# Nanobody designs against a Bacillus DUF1433 domain-containing protein

The target is a DUF1433 domain-containing protein from Bacillus.

Target sequence: MILAIIMGGYLVNNDNEKTIQEEEIKKKAEEYTVKYLKEKHNLDVTITGSRFAPANFQTVFVSGYVTNDKNKTFSVDVEYANNYHISSISSSWDISDNK

Starting nanobody, numbered sequentially: QVQLQESGGGLVQAGGSLRLSCTTSGLTFSHTILSWFRQAPGEEREFVGAIRASGGRTDYADSVKGRFTISRDNAKNTFYLQMNSLKTEDTAVYYCAAWDVLAPGGSDWYSYWGQGTQVTVSS

Modelled complex:
């Protein structure tokens, strides 16, 4: 039983390690997003989720809304392979700092 | 409501060029990722390339990189796929698909799809 689990566990562990790495990347992207929106736009936000971009954009899209104003939704492009650089913001309202 | 329509497919000789168009309506371009996919008979749908409408970032499958270019014309609500140096392996039905990054989340990345346009590359 242990040997069969180890062989299946190796494949499961490789999948689990990839999944854990992906969850850690998403969590970090979310943390960078909260910090960026607070520092650059003076917004307190609630994160609703994050998703890896399709294809090899090497990007996580972080979604959320302004805390206590659920009609003000956003999505932020976080380039996780480029030191979590934020390359784009989409928002349902006119963010004052985007000139 | 969102609508996507491909056009520009047809028969072309290997080594030739073809330009596909995806005309859109109901999309907010600043929030949109447009992608091209293709599917040959008996094969799974394959990613070709994508463009982030805001900022113009693009990405391409390795099999088409350097030969295919995605561009947009916001005034015409149209995205393009310029296909150069075509190979017989590029023969497929080509689909455009769109995703509004602000739309309520679901399991589907691309909620909107065109009906497809046939590209046939003859040797």
């Amino acid at each position: 039983m242990i040997l069969a689990i180890i062989m299946g566990g190796y494949l499961v562990n490789n999948d689990n390690e990839k999944t854990i790495q992906e969850e850690e990347i998403k969590k970090k992207a979310e943390e960078y997003t909260v910090k960026y929106l607070k520092e650059k736009h003076n917004l307190d936000v609630t994160i609703t989720g994050s998703r890896f971009a399709p294809a090899n954009f090497q990007t996580v899209f972080v979604s959320g809304y302004v805390t206590n104003d659920k009609n003000k939704t956003f999505s932020v492009d976080v380039e996780y392979a480029n030191n979590y650089h934020i390359s784009s913001i989409s928002s349902s309202w006119d963010i004052s700092d985007n000139k | 409501q969102v609508q996507l329509q491909e056009s520009g497919g047809g028969l072309v000789q290997a080594g030739g060029s073809l330009r596909l168009s995806c005309t859109t309506s109901g999309l907010t371009f600043s929030h949109t990722i447009l992608s091209w996919f293709r599917q040959a008979p008996g094969e799974e749908r394959e990613f070709v390339g994508a463009i982030r409408a805001s900022g113009g970032r693009t990405d391409y499958a390795d099999s088409v990189k350097g030969r295919f270019t995605i561009s947009r014309d916001n005034a015409k609500n149209t995205f393009y796929l310029q296909m150069n140096s075509l190979k017989t392996e590029d023969t497929a039905v080509y689909y455009c698909a769109a995703w509004d990054v602000l739309a309520p989340g679901g399991s589907d990345w691309y909620s909107y799809w065109g009906q497809g346009t046939q590209v046939t590359v003859s040797s």

All structures here are computed, and every statement about binding rests on prediction rather than measurement.

## 1. Val101→Thr

Val101→Thr is predicted to weaken binding sharply. Val101, in the nanobody's CDR3, rests against target Ser75; with threonine, the model finds no reliable binding mode. The two side chains are similar in shape, so replacing a methyl with a hydroxyl may cost nonpolar contact without supplying a useful hydrogen bond.

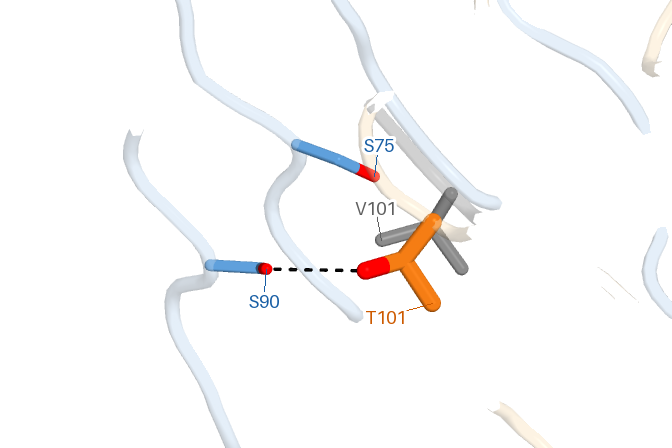
Val101→Thr near target Ser75 and Ser90, with the old side chain gray, the new one orange and target residues blue. The close-ups each come from a single predicted structure, whose polar contacts are dashed; only those that persist from model to model count as bonds in the text.

## 2. Ser30→His

With Ser30→His, the nanobody is much less likely to bind, by the model. Ser30 in CDR1 hydrogen-bonds to target Ser90 through its backbone, and the variant has no dependable placement. Histidine could make the same bond, so the contacts leave the loss unexplained.

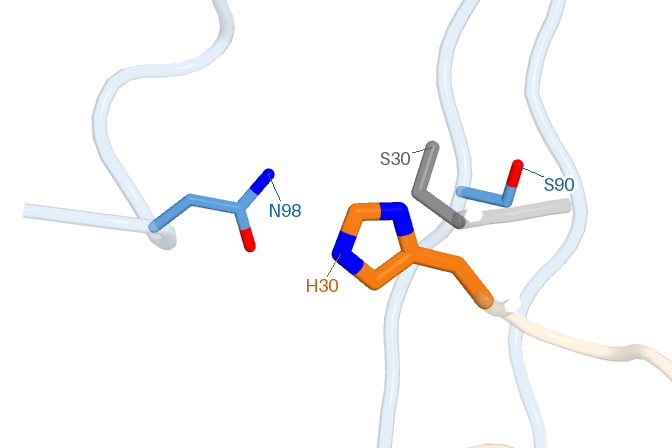
Ser30→His near target Ser90 and Asn98.

## 3. Ser30→Thr + Leu102→Tyr

Ser30→Thr + Leu102→Tyr gives a far poorer predicted binder. In the working design, Ser30 bonds to target Ser90, while Leu102 in CDR3 lies across target Phe74, Ser75, Ser90 and Ser91. Both replacements add bulk near this strand surface, and the resulting complex is too uncertain to separate their effects.

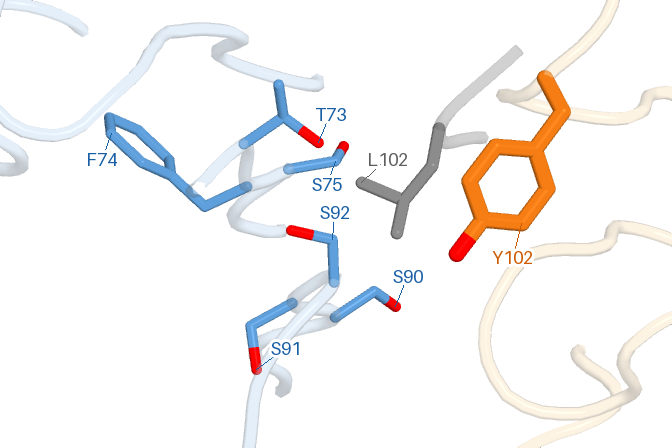
Leu102→Tyr, overlaid on the earlier pose, beside target Phe74, Ser75, Ser90 and Ser91.

## 4. Ser54→His + Trp109→Leu

Ser54→His + Trp109→Leu is predicted to destabilize the complex. Ser54 in CDR2 only grazes target Ser88, whereas Trp109 in CDR3 spans target Arg51, Phe52, Ala53, Pro54 and Phe61. The variant docks unreliably, and either the bulkier histidine or the missing indole ring could be responsible.

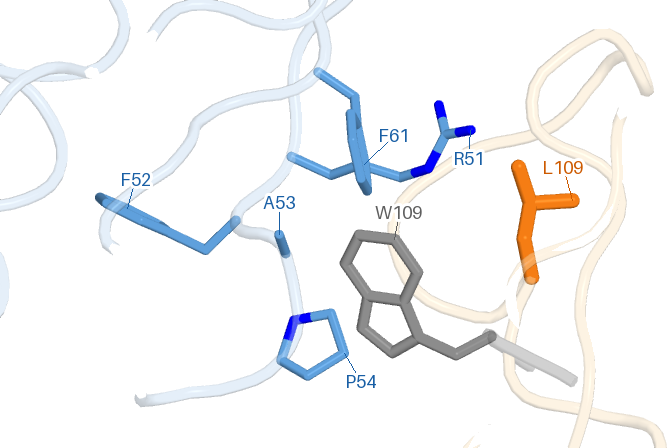
Trp109→Leu beside target Arg51, Phe52, Ala53, Pro54 and Phe61.

## 5. Ser30→Asn + Val101→Thr

Ser30→Asn + Val101→Thr makes binding much less likely, by the model. No credible arrangement replaces the original contacts of Ser30 with target Ser90 and Val101 with target Ser75. Thr101 alone causes a large drop in design 1, so little can be said about Asn30.

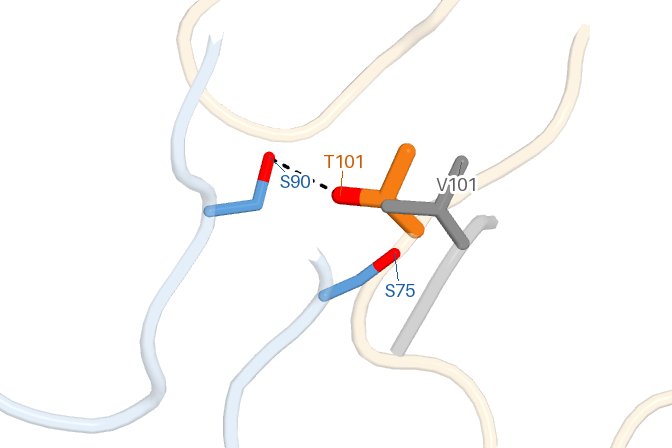
Val101→Thr near target Ser75 and Ser90.

## 6. Leu102→Tyr

On its own, Leu102→Tyr is predicted to weaken binding greatly. Leucine's fit against target Phe74, Ser75, Ser90 and Ser91 gives way to an uncertain pose. A long, rigid phenol may suit this patch poorly, and this swap could account for design 3 without Thr30.

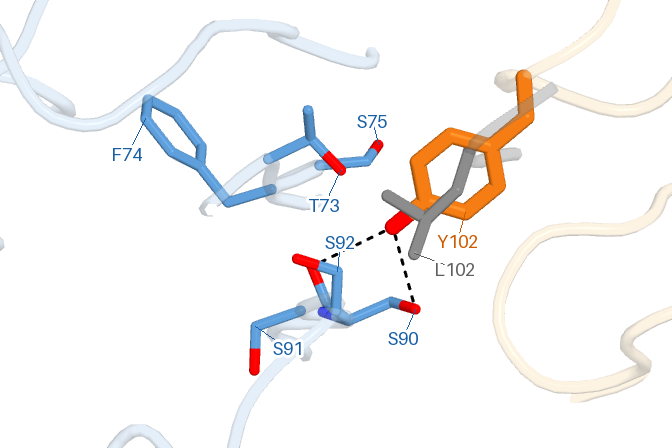
Leu102→Tyr beside target Phe74, Ser75, Ser90 and Ser91.

## 7. Leu102→Gln + Gly105→Lys

Leu102→Gln + Gly105→Lys yields a much poorer predicted binder, with no settled position on the target. Glutamine puts a polar amide where leucine covers target Phe74 and nearby serines. Lysine adds bulk and positive charge where CDR3's Gly105 brushes target Arg51. Either could be unfavorable.

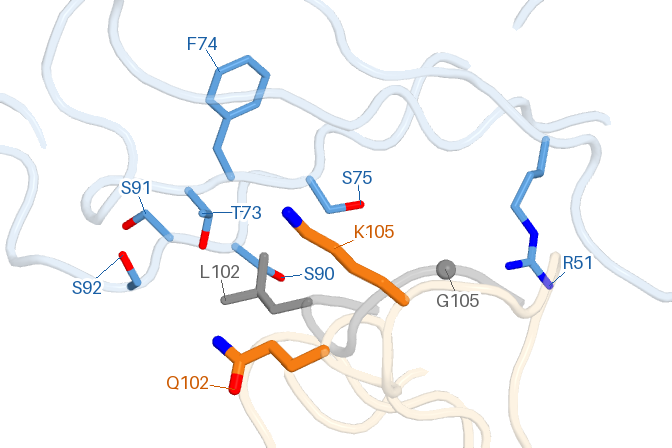
Leu102→Gln + Gly105→Lys, overlaid on the earlier pose, near target Arg51, Phe74, Ser75 and Ser90.

## 8. Arg52→Asn + Leu102→Val

Arg52→Asn + Leu102→Val is predicted to destabilize the complex severely. Arg52 in CDR2 forms a salt bridge with target Asp77 and a hydrogen bond with target Ser90. Asparagine lacks its charge and reach, while valine may be too short for leucine's patch. Without a trustworthy pose, neither swap can be singled out.

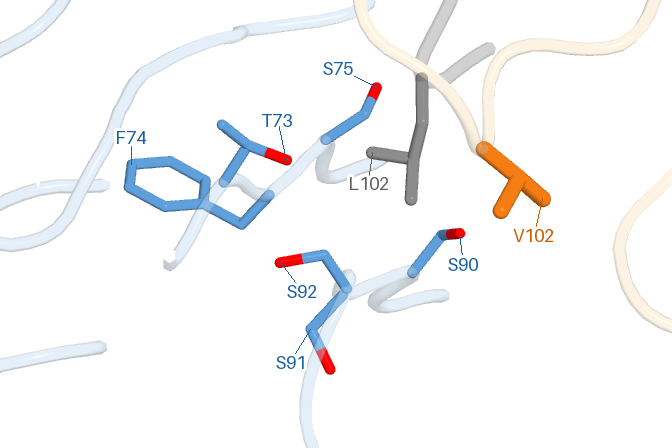
Leu102→Val beside target Phe74, Ser75, Ser90 and Ser91.

## 9. Trp99→Phe

Trp99→Phe is predicted to strengthen binding greatly, and the variant becomes the working design. Phenylalanine keeps this CDR3 position's contacts with target Arg51 and Phe61. Elsewhere, nanobody Ile33 gains target Pro54 and nanobody Ser54 hydrogen-bonds to target Ser88, although nanobody Asp59 loses its bond to the target's Phe57 backbone. The smaller ring may let neighboring loops settle closer while preserving aromatic packing.

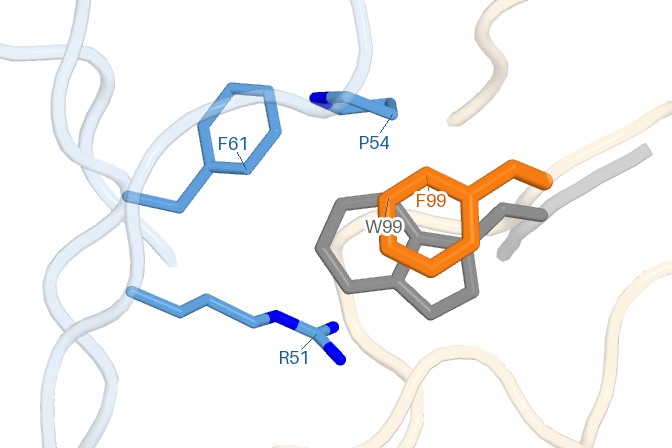
Trp99→Phe beside target Arg51, Pro54 and Phe61.

## 10. Leu102→Phe

Leu102→Phe produces a poorer predicted binder than the working design. Leucine now touches target Thr73, Phe74, Ser75, Ser91 and Ser92. Phenylalanine keeps the middle three and adds Ser90, but loses Thr73 and Ser92. Both side chains are hydrophobic, which suggests that shape matters here.

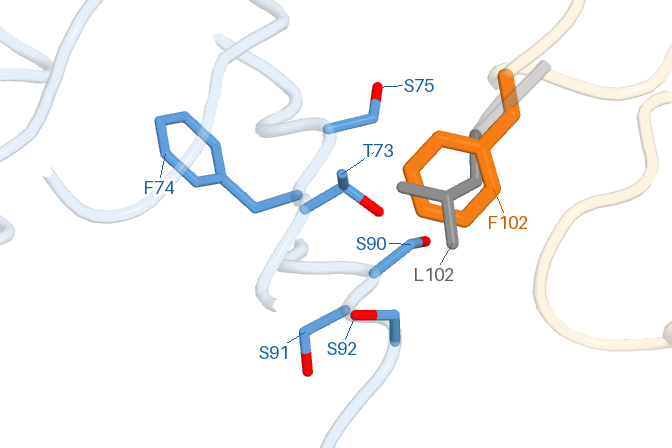
Leu102→Phe beside target Thr73, Phe74, Ser75 and Ser90 through Ser92.

## 11. Thr58→Asn + Leu102→Arg

After Thr58→Asn + Leu102→Arg, the nanobody is far less likely to bind, by the model, and its placement is unresolved. Thr58 in CDR2 has only marginal contact with target Phe57. Arginine brings a long, charged side chain to leucine's uncharged patch, making it the likelier cause, though it is not tested alone.

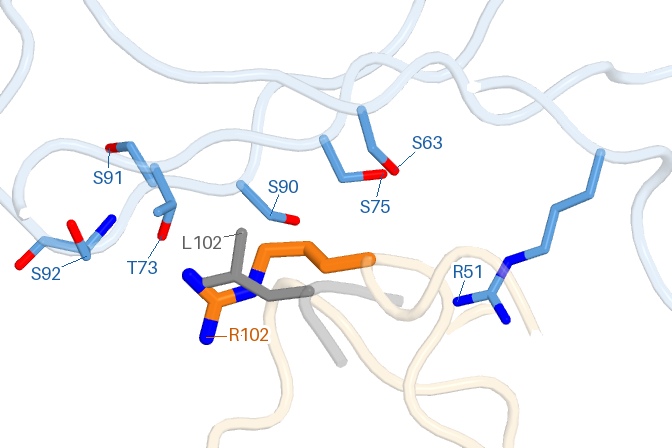
Leu102→Arg, overlaid on the earlier pose, near target Thr73, Ser75 and Ser90 through Ser92.

## 12. Arg52→Leu + Leu102→Phe

Arg52→Leu + Leu102→Phe is predicted to weaken binding substantially. Leu52 touches target Phe57 and Phe61 but gives up arginine's bonds to target Asp77 and Ser90, and Phe102 retains only target Ser75. A new hydrogen bond from nanobody Ser54 to target Asp77 evidently does not compensate. The drop exceeds that for Phe102 alone, suggesting that the salt bridge matters.

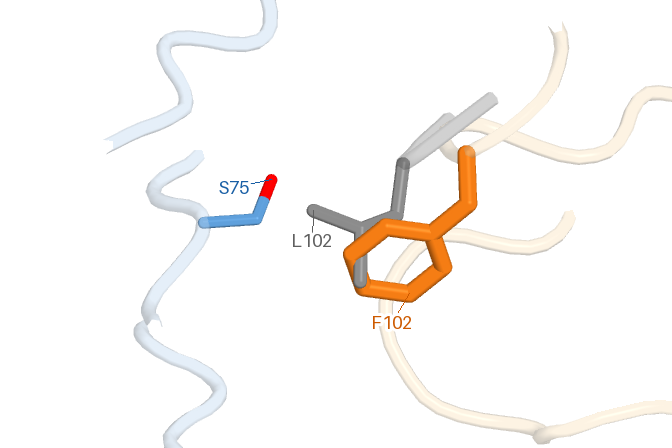
Leu102→Phe beside target Ser75, with the previous nanobody overlaid on the new pose.

## 13. Leu102→Phe + Ser111→Asp

Leu102→Phe + Ser111→Asp is predicted to destabilize the complex. Phe102 gains target Ser90 but loses Ser91 and Ser92, while CDR3 position 111 makes no lasting contact before or after. Nanobody Arg52 also loses its bond to target Ser90, and nanobody Val101 leaves target Ser75. The outcome resembles design 10, with no evident rescue by aspartate.

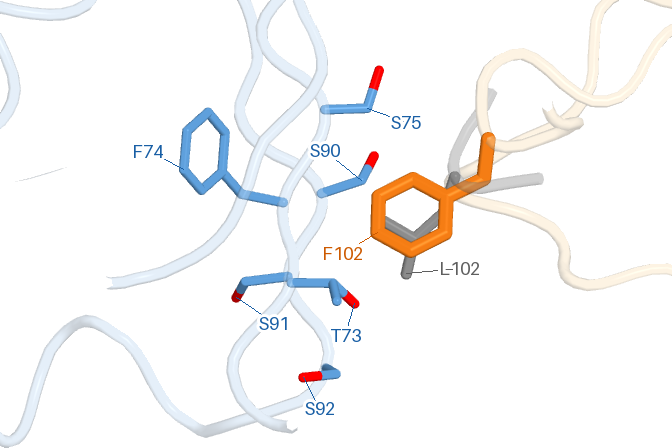
Leu102→Phe beside target Thr73, Phe74, Ser75 and Ser90.

## 14. Asp108→Trp

Asp108→Trp makes a far poorer predicted binder. Either residue at this CDR3 position scarcely reaches target Arg51. However, nanobody Ile33, Ser54 and Asp59 lose interactions with target Pro54, Ser88 and Asn56, respectively, while nanobody Arg52 gains a bond to Ser88. The bulky ring may disturb the loop, or the negative charge near Arg51 may be missed.

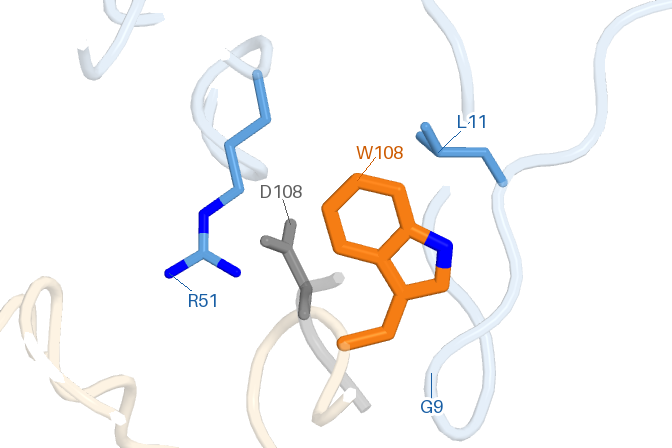
Asp108→Trp near target Gly9, Leu11 and Arg51, with the previous nanobody overlaid on the new pose.

## 15. Ala50→Phe

Ala50→Phe leaves predicted binding essentially unchanged and is not kept. At the start of CDR2, phenylalanine turns a glancing contact with target Phe57 into definite packing, joined by nanobody Phe47. Nanobody His31 also bonds to the target's Ser91 backbone. The same three interactions lost in design 14 disappear, so gains and losses may cancel.

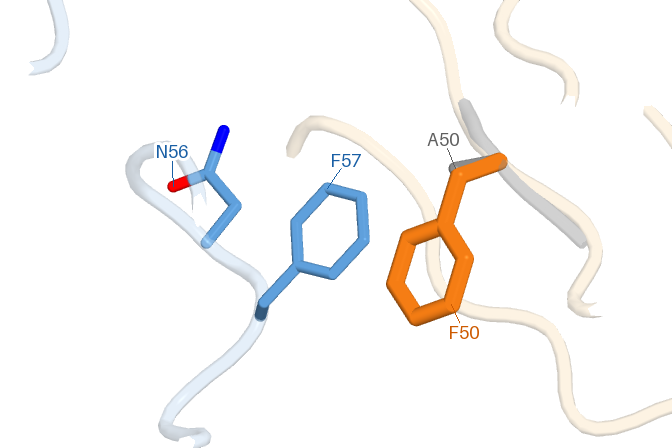
Ala50→Phe beside target Asn56 and Phe57, with the previous nanobody overlaid on the new pose.

## 16. His31→Trp + Val101→Phe

By the model, His31→Trp + Val101→Phe is much less likely to bind. His31 in CDR1 sits against target Ser90, and Val101 against target Phe61 and Ser75. The variant lacks a convincing pose; one or both larger side chains may crowd these existing contacts.

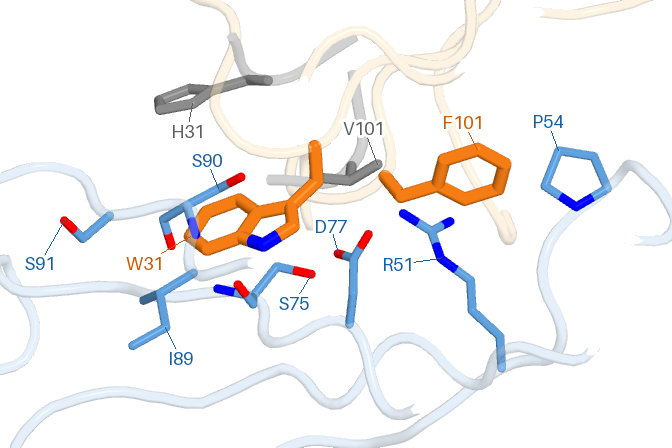
His31→Trp + Val101→Phe, overlaid on the earlier pose, near target Arg51, Ser75, Ser90 and Ser91.

## 17. Ile33→Val + Trp109→Glu

Ile33→Val + Trp109→Glu is predicted to stabilize the complex, and both swaps enter the working design. Val33 in CDR1 keeps target Phe57 and Phe61 but releases Pro54. Nanobody Arg52 gains target Phe61, while nanobody Arg57 and Leu102 lose target Thr59 and Ser92, respectively. Unlike in the starting design, Trp109 has no persistent target contact by this stage, and neither does Glu109. Valine may make room for Arg52, but neither swap is isolated, and the contacts do not clearly explain the gain.

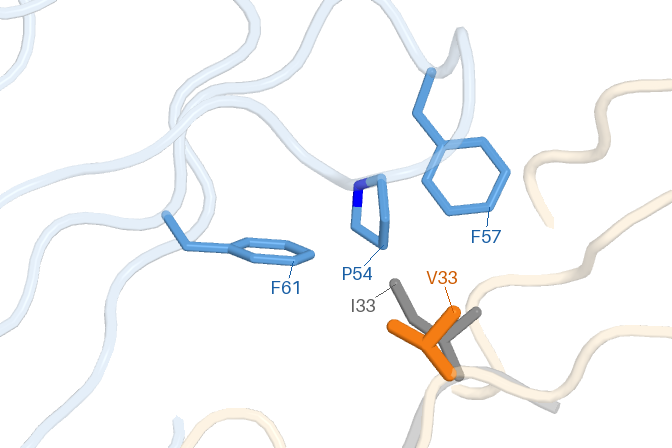
Ile33→Val beside target Pro54, Phe57 and Phe61.

## 18. Leu102→Phe

In this background, Leu102→Phe is predicted to weaken binding sharply. Leucine covers target Phe74, Ser75, Ser90 and Ser91, whereas phenylalanine reaches only Ser75. Nanobody Arg52 and Arg57 also lose packing against target Phe61 and Glu79, respectively, despite a few new contacts elsewhere. The ring again appears to fit less well than leucine.

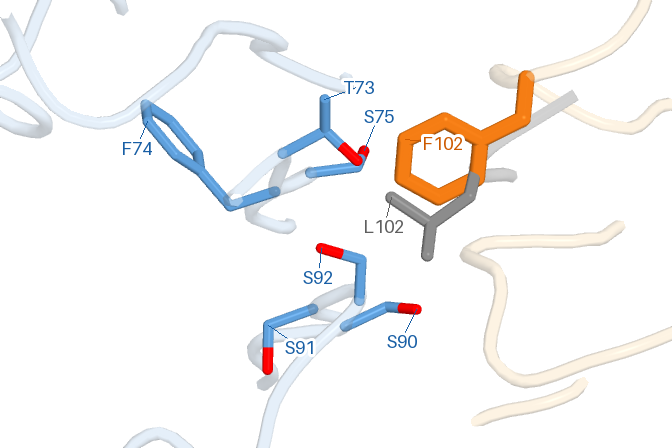
Leu102→Phe shown with target Phe74, Ser75, Ser90 and Ser91.

## The resulting nanobody

Design 17 is the best overall. It carries Ile33→Val + Trp99→Phe + Trp109→Glu, has a confidently modelled interface, and is a far better predicted binder than the starting nanobody.

Final sequence: QVQLQESGGGLVQAGGSLRLSCTTSGLTFSHTVLSWFRQAPGEEREFVGAIRASGGRTDYADSVKGRFTISRDNAKNTFYLQMNSLKTEDTAVYYCAAFDVLAPGGSDEYSYWGQGTQVTVSS

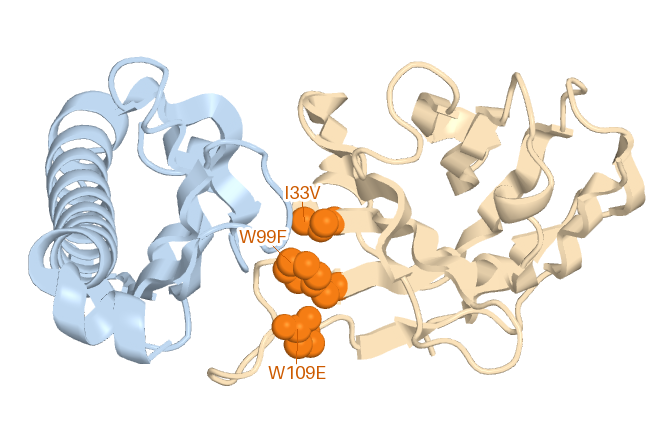
The final complex, with the target pale blue, the nanobody pale orange and side chains that differ from the start as orange spheres.

## What the predictions favor

The predictions favor moderately sized hydrophobic side chains against the target's Pro54, Phe57 and Phe61, supplied by nanobody Val33, Ala50, Phe99 and Val101. Phenylalanine in place of tryptophan at position 99 is the only single swap with a predicted benefit. The target's Phe74, Ser75, Ser90 and Ser91 patch favors nanobody Leu102: both aromatic replacements fare worse alone, and every combination that changes it also loses.

The target's acidic residues are matched by arginines, with nanobody Arg52 bridging to Asp77 and nanobody Arg57 to Glu79, although Arg57 is never varied. Nanobody Ser54 and Asp59 add hydrogen bonds to target Ser88 and the target's Asn56 backbone, and nanobody His31 rests on target Ser90.

On the nanobody, the predictions argue against histidine at 30, threonine at 101, tryptophan at 108 and any tested replacement of Leu102. Combined swaps also caution against removing Arg52 or enlarging residues 31 and 101. Added bulk brings no predicted gain in any design, even where it creates new packing.